User: The target is a DUF1905 domain-containing protein, with this sequence: MENKEAEIKRNVFEFQAVIEAVPDKGGAYVRYPGDIRKELGKGRVKVEVTFDGEPYLGSIVNMGVKNEDGSVCYIIGIRKDIRSKIGKQPGDMVFVKVKEFIK
The starting binder, a 67-residue minibinder, is: EVERLIRAFPGIMSEEMLRSFATLKMRKRLRARGLGKKATRADRERVMAEVLRDLIRKNDIEEPPAQ

Here is the predicted structure of the unmutated complex.
């Protein structure tokens, strides 16, 4: 019964993703497989996220990355300190749990 | 102008990542317009501002009033 409200009340989303590097400065991000425009009516969202269980307050944003079908691919940045804590780097797989940060 | 537009993103993502993404997109636009090798600083700043404004729109960001 709790699954019926996941779309309406709880925006908790779990997925695995490869950490990707932005070339020049070593910034990194993961692709978000959902569509926040459809889910929340917004082009960006503040989120509470965990990367391999390590908490991080970030945002789901549109930086012009596209999925293979041409649709918008939203991303979540991963700060260097978080990557250090979980012992991972671009190219590695990470478990992501994300929900909208409300107040 | 570029610096003002970058400030529209505080708390959304790191400035380093924003600049890196925007630079990549700027280079693609310059190349598509035939300015890749010959882009002046003014060309780069103008196109960078275009990229940043596009990203602002895509992210439903409300720019702060001019100050």
């Amino acid at each position: 019964m709790e699954n019926k409200e996941a779309e309406i009340k709880r925006n908790v989303f779990e997925f695995q993703a490869v950490i990707e590097a932005v070339p020049d400065k070593g910034g990194a991000y993961v692709r978000y497989p959902g569509d926040i425009r459809k889910e929340l009516g917004k082009g960006r969202v503040k989120v509470e996220v965990t990367f391999d269980g390590e908490p991080y307050l970030g945002s789901i944003v549109n930086m012009g990355v596209k999925n293979e079908d041409g649709s918008v691919c939203y991303i979540i940045g991963i700060r260097k300190d978080i990557r250090s804590k979980i012992g991972k780097q671009p190219g590695d797989m990470v478990f992501v749990k994300v929900k909208e940060f409300i107040k | 102008e570029v610096e003002r537009l970058i400030r529209a993103f505080p708390g959304i993502m790191s400035e380093e990542m924003l600049r890196s993404f925007a630079t990549l997109k700027m280079r693609k636009r310059l190349r598509a317009r035939g300015l890749g090798k010959k882009a002046t600083r003014a060309d780069r700043e103008r196109v960078m501002a275009e990229v940043l404004r596009d990203l602002i729109r895509k992210n439903d960001i409300e720019e702060p009033p001019a100050q």
Where do they meet?

Advisor: The binder's second helix lies against a largely hydrophobic patch that includes target Val22, Tyr29, Met63 and Ile75. Its third helix and the following loop meet the more polar target residues Arg37, Gly43, Arg44 and Asn62. Every structure and binding outcome here is computed, not measured. Each trial is compared with the baseline, the best design so far.

User: The first trial is Glu16→Gln/Lys58→Tyr. Binder Glu16 rests against target Lys25, and binder Lys58 against target Asn62. Is the prediction better, worse or a tie?

Advisor: Better, and this becomes the baseline. Gln16 hydrogen-bonds to the backbone of target Lys25 and adds contact with Gly26, while Tyr58 stays against Asn62. Binder Met13 loses target Val61, and binder Lys25 loses its hydrogen bond to target Met63. Glutamine's ability to donate a hydrogen bond may help, but neither substitution can be credited alone.

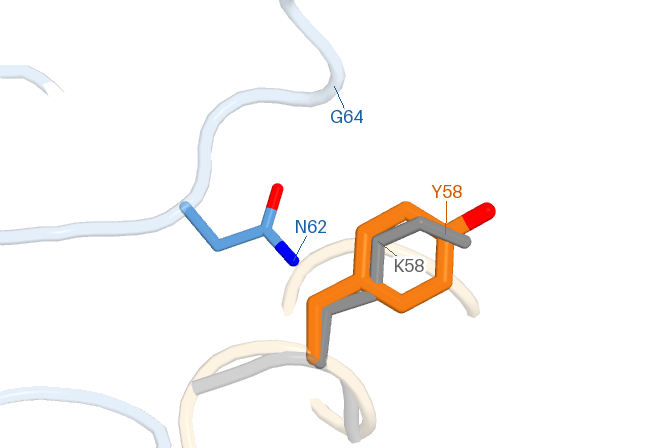
Binder Lys58→Tyr beside target Asn62 and Gly64, with the old side chain gray, the new one orange and target residues blue. The close-ups each come from a single predicted structure, whose polar contacts are dashed; the text goes by what most predictions agree on, which may be fewer bonds.

User: Binder Phe21 sits among target Val22, Tyr29, Met63, Val65 and Ile75. Would Phe21→Ala be expected to bind more weakly or more strongly?

Advisor: Much more weakly, most likely. Alanine only grazes Val22 and Met63. Removing the ring probably leaves this hydrophobic patch unfilled.

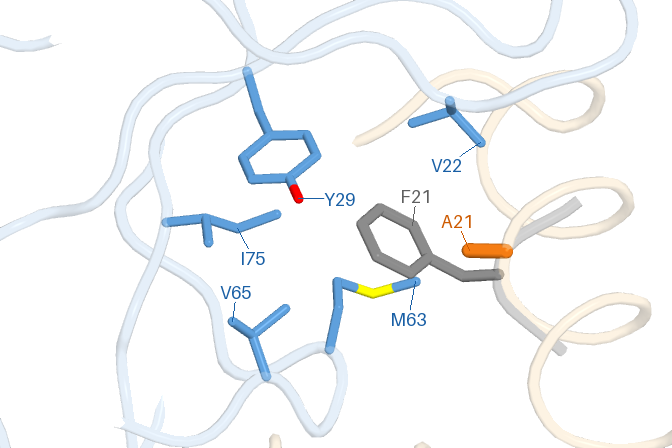
Phe21→Ala with target Val22, Tyr29, Met63, Val65 and Ile75.

User: Binder Leu55 leans on target Met63. Is Leu55→Tyr predicted to strengthen or weaken binding?

Advisor: Neither; predicted binding stays about the same, so leucine remains. Tyrosine keeps the contact and adds a hydrogen bond to the Met63 backbone, but binder Ile12 and Asn59 lose some packing, which may cancel the gain.

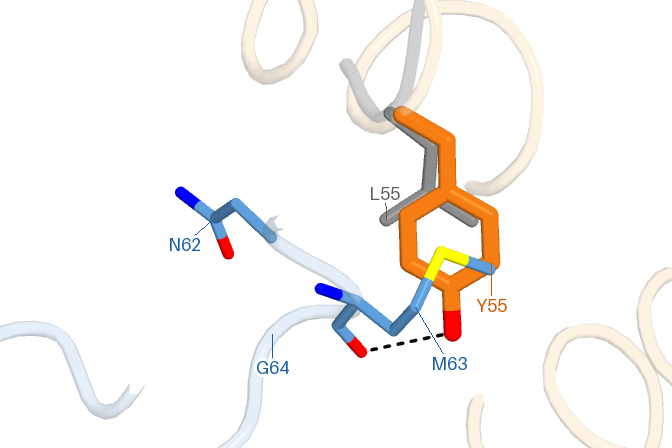
Leu55→Tyr with target Asn62, Met63 and Gly64.

User: Binder Met17 covers target Val22, Gly26 and Tyr29, and Leu55 meets Met63. Estimate whether Met17→Gln/Leu55→Arg improves, impairs or maintains binding.

Advisor: It likely impairs it severely, and the variant has no reliably predicted binding position. Putting polar groups against hydrophobic surfaces is a plausible cause, though either substitution could be responsible.

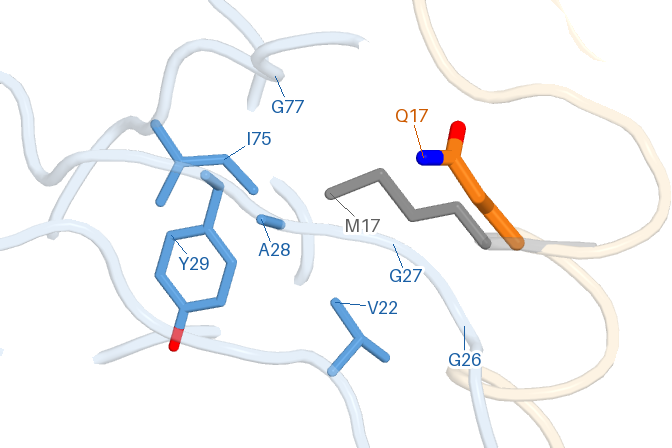
Met17→Gln, laid onto the baseline's pose, near target Val22, Gly26 and Tyr29.

User: Binder Asp60 forms a salt bridge with target Arg37 and a hydrogen bond to the Gly43 backbone. Is Asp60→Glu favourable?

Advisor: No, it is predicted to be unfavourable. Glutamate keeps both interactions and also presses against Gly43, but binder Ile12 loses target Ser59 and Val61. The longer side chain may nudge the binder out of place.

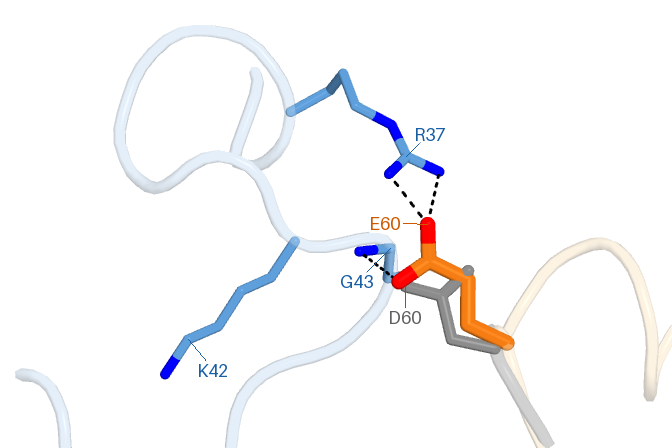
Asp60→Glu with target Arg37, Lys42 and Gly43.

User: Binder Tyr58 lies against target Asn62. How would you label the prediction for Tyr58→Leu: better, worse or a tie?

Advisor: Worse. Leucine still touches Asn62, while binder Met13 regains target Val61 and binder Ile12 loses target Ser59. A flat ring may suit the asparagine's amide better, though the contacts don't settle it.

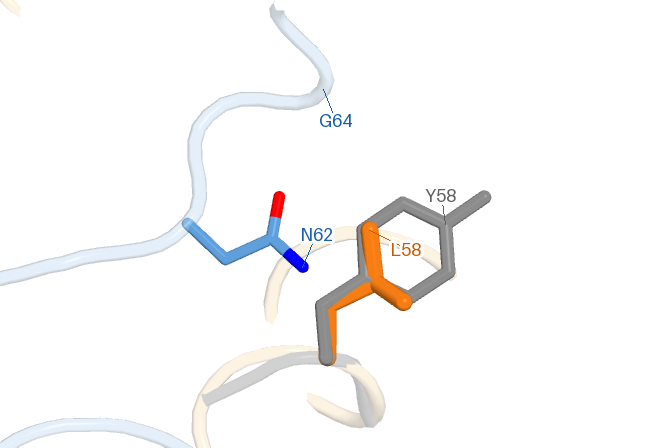
Tyr58→Leu with target Asn62 and Gly64.

User: Binder Ile12, in a loop, contacts target Arg44, Ser59 and Val61. Would Ile12→Val be expected to bind more weakly or more strongly?

Advisor: More weakly, most likely. Valine retains only Arg44. With one carbon fewer, it seems too short to span this surface.

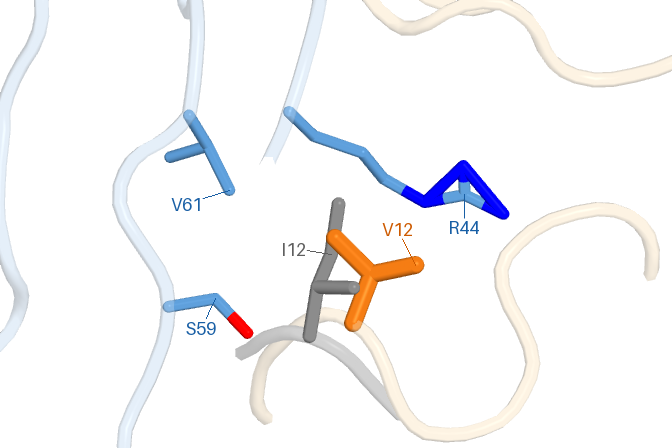
Ile12→Val with target Arg44, Ser59 and Val61.

User: Binder Arg27, on the second helix, just brushes target Asp24. Is Arg27→Lys predicted to strengthen or weaken binding?

Advisor: Neither; predicted binding hardly moves, and arginine stays. Lysine keeps the positive charge and the same faint contact, so the target probably notices little difference.

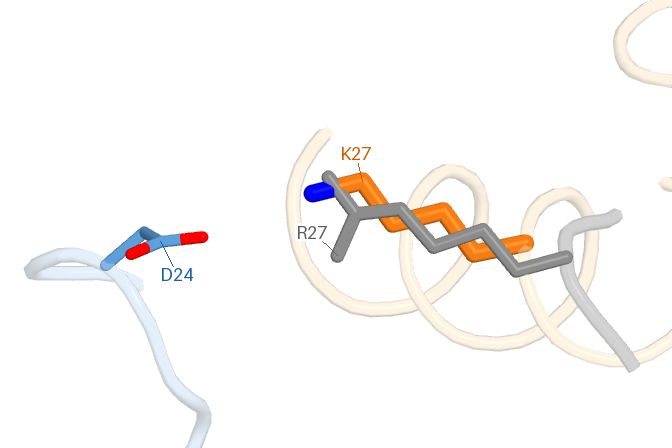
Arg27→Lys with target Asp24.

User: Binder Arg57, on the third helix, makes only glancing contact with target Arg37. What is your estimate for Arg57→Lys?

Advisor: It likely maintains binding, and the baseline is unchanged. Lysine has no consistent contact with the target, suggesting that the arginine's contact contributes little.

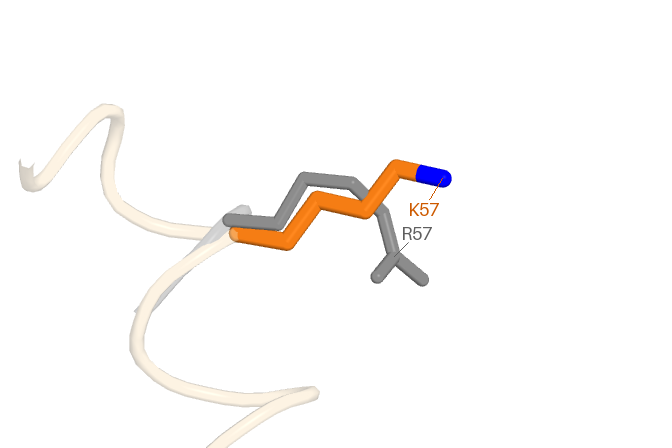
Arg57→Lys, with no target residue close enough to be drawn.

User: Binder Gln16 touches target Lys25 and Gly26, hydrogen-bonding to the former's backbone. Binder Asn59 lies against target Arg44 and Asn62, bonding to Arg44 through its own backbone and to the Asn62 backbone through its side chain. Is Gln16→Arg/Asn59→Val favourable?

Advisor: No, the prediction is unfavourable. Arg16 keeps only Gly26, and Val59 keeps only the Arg44 interactions. Binder Ser20 and Tyr58 gain contacts, while Ile12 loses some. The missing hydrogen bonds may explain the result, but the two substitutions can't be separated.

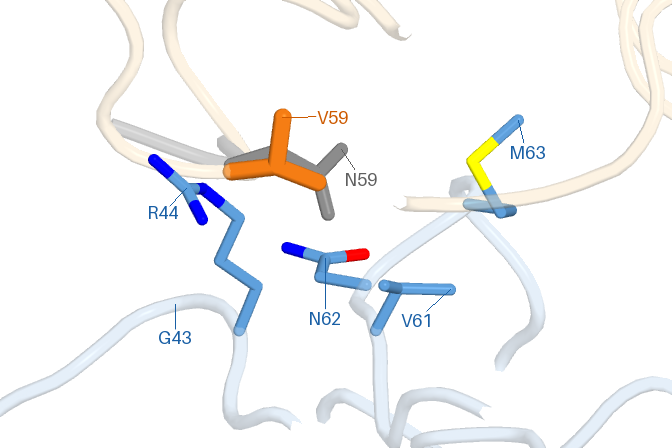
Asn59→Val with target Gly43, Arg44, Val61, Asn62 and Met63.

User: Take Asn59→Asp, at that same spot between target Arg44 and Asn62. Is the prediction better, worse or a tie?

Advisor: Far worse. Aspartate keeps both hydrogen bonds and loses only the packing against Asn62, which hardly explains so large a drop. A negative charge may be costly so close to the target's backbone, even with Arg44 nearby.

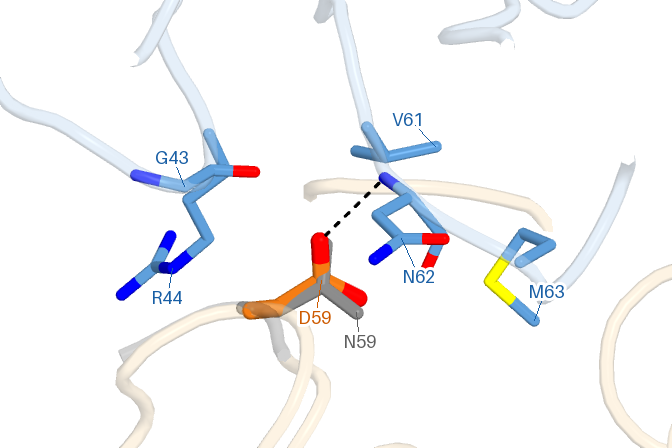
Asn59→Asp with target Arg44, Asn62 and their neighbours.

User: Would Asn59→His, replacing the amide that bonds to target Asn62 with a ring, be expected to bind more weakly or more strongly?

Advisor: Much more weakly, most likely. Histidine preserves asparagine's contacts and adds target Val61, while binder Ile12 loses target Ser59. The contacts don't account for this, though the ring may be too bulky.

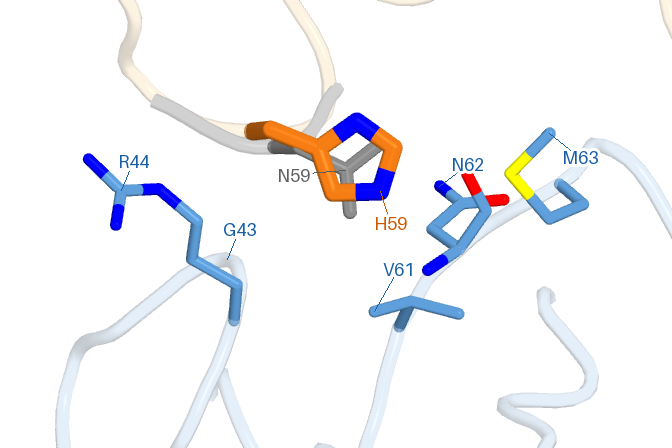
Asn59→His with target Arg44, Val61 and Asn62.

User: Is Asn59→Glu, again facing target Arg44 and Asn62, predicted to strengthen or weaken binding?

Advisor: It is predicted to weaken it greatly, and no dependable arrangement of the complex emerges. Glutamate adds both length and charge, and this spot may tolerate neither.

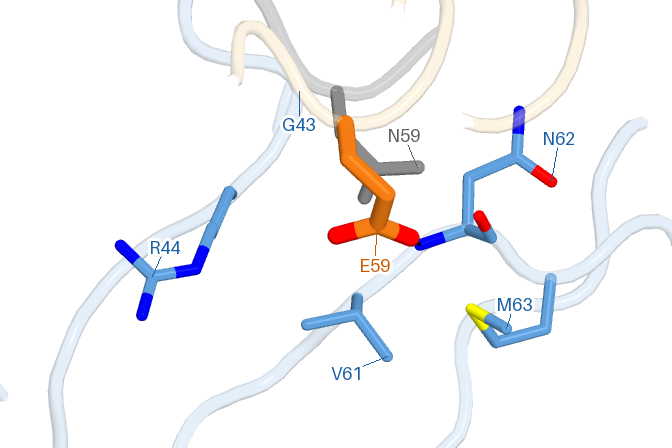
Asn59→Glu with target Gly43, Arg44 and Asn62.

User: Estimate the effect of Asn59→Tyr, which puts a large aromatic group where asparagine meets target Arg44 and Asn62.

Advisor: It likely impairs binding severely. The binder's placement is again uncertain, so crowding by the ring is only an inference.

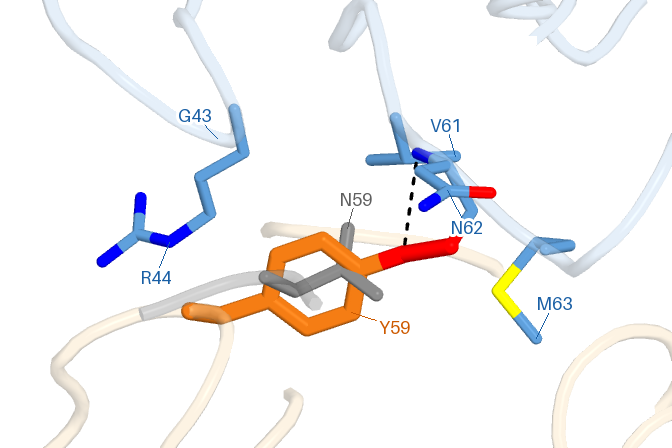
Asn59→Tyr with target Arg44, Asn62 and Met63.

User: The binder's own Lys25, on the second helix, rests on target Gly64 and hydrogen-bonds to its backbone. Is Lys25→His favourable?

Advisor: Yes, it is predicted to be favourable and becomes the baseline. His25 still rests on Gly64 but bonds to the Met63 backbone instead. Binder Ile12 loses target Ser59, and Asn59 no longer packs against Asn62, though their hydrogen bond remains. A compact ring may fit this target loop better than a long, flexible lysine.

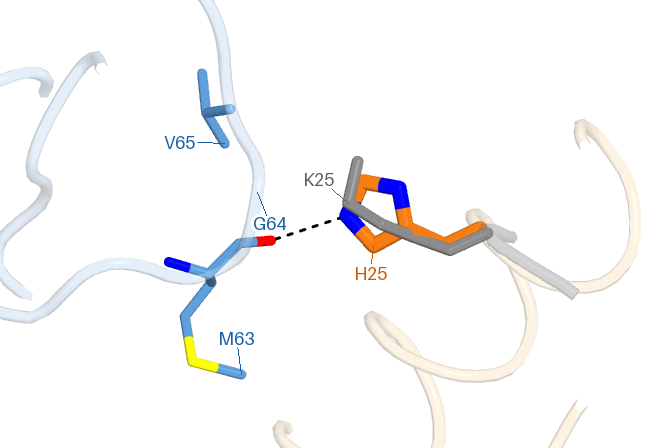
Binder Lys25→His with target Met63, Gly64 and Val65.

User: Binder Phe21 fills the hydrophobic patch, and Asp60 holds target Arg37 and Gly43. Is the prediction for Phe21→Leu/Asp60→Thr better, worse or a tie?

Advisor: Far worse. Leucine reaches only target Val22 and Met63, and threonine makes no lasting contact, although binder Phe9 picks up Met63. Reduced hydrophobic coverage and the lost salt bridge could each contribute.

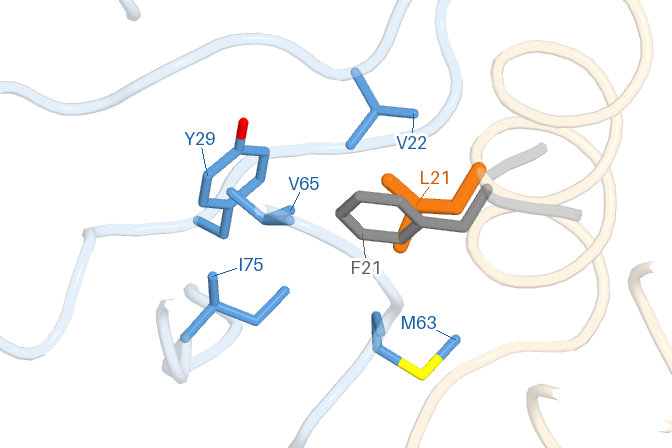
Phe21→Leu with target Val22, Tyr29, Met63, Val65 and Ile75.

User: Binder Asn59 hydrogen-bonds to target Arg44 and Asn62, and binder Ile61 only skims Arg44. Would Asn59→Leu/Ile61→Val be expected to bind more weakly or more strongly?

Advisor: Much more weakly, most likely. Leu59 keeps its backbone bond to Arg44 and packs against target Arg44, Val61 and Met63, but loses the Asn62 bond. Binder Val61 gains a backbone-to-backbone bond with target Gly43. Other contacts shift, with binder Ile12 losing Arg44 and Val61. Given the earlier trials, replacing asparagine is the likelier cause, though it isn't isolated here.

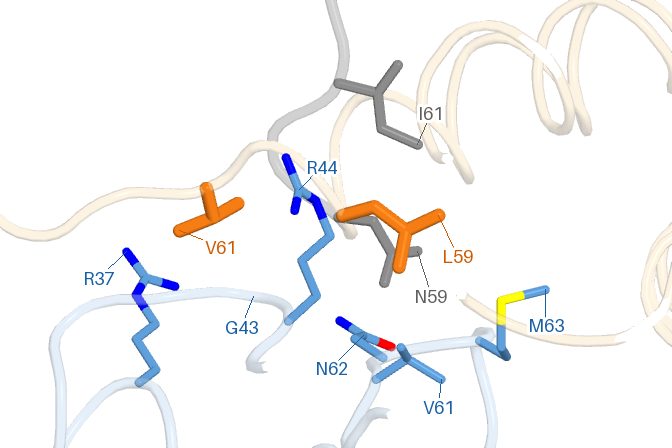
Asn59→Leu/Ile61→Val with target Gly43, Arg44, Val61, Asn62 and Met63.

User: Which design comes out best overall?

Advisor: The one carrying Glu16→Gln/Lys25→His/Lys58→Tyr. It is predicted to bind far better than the start, with a confidently modelled interface.
Its sequence is: EVERLIRAFPGIMSEQMLRSFATLHMRKRLRARGLGKKATRADRERVMAEVLRDLIRYNDIEEPPAQ

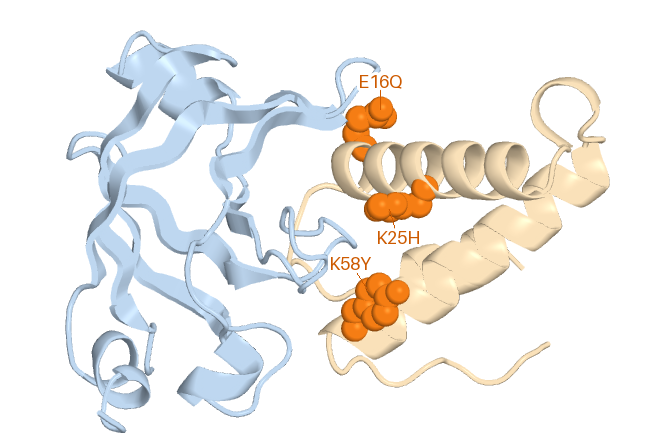
The final complex, with the target pale blue, the binder pale orange and side chains that differ from the start as orange spheres.

User: What does this target want from a binder?

Advisor: The predictions favour hydrophobic coverage with closely fitted polar contacts around it. Binder Phe21 supplies a large ring for the patch around target Val22, Tyr29 and Met63, supported by Met17 and Leu55, where tyrosine does about as well. Ile12 has the length to reach target Val61.

Among the polar contacts, they favour His25 against the Met63 backbone, a small neutral Asn59 between Arg44 and Asn62, and a short acidic Asp60 for Arg37 and Gly43. Tyrosine is preferred to leucine at binder position 58, while Gln16 is never tested alone. Peripheral positions 27 and 57 accept arginine or lysine.

They argue against shrinking Phe21 or Ile12, lengthening Asp60, making positions 17 and 55 polar together, and replacing Asn59, where even variants that keep both hydrogen bonds are predicted to bind far worse.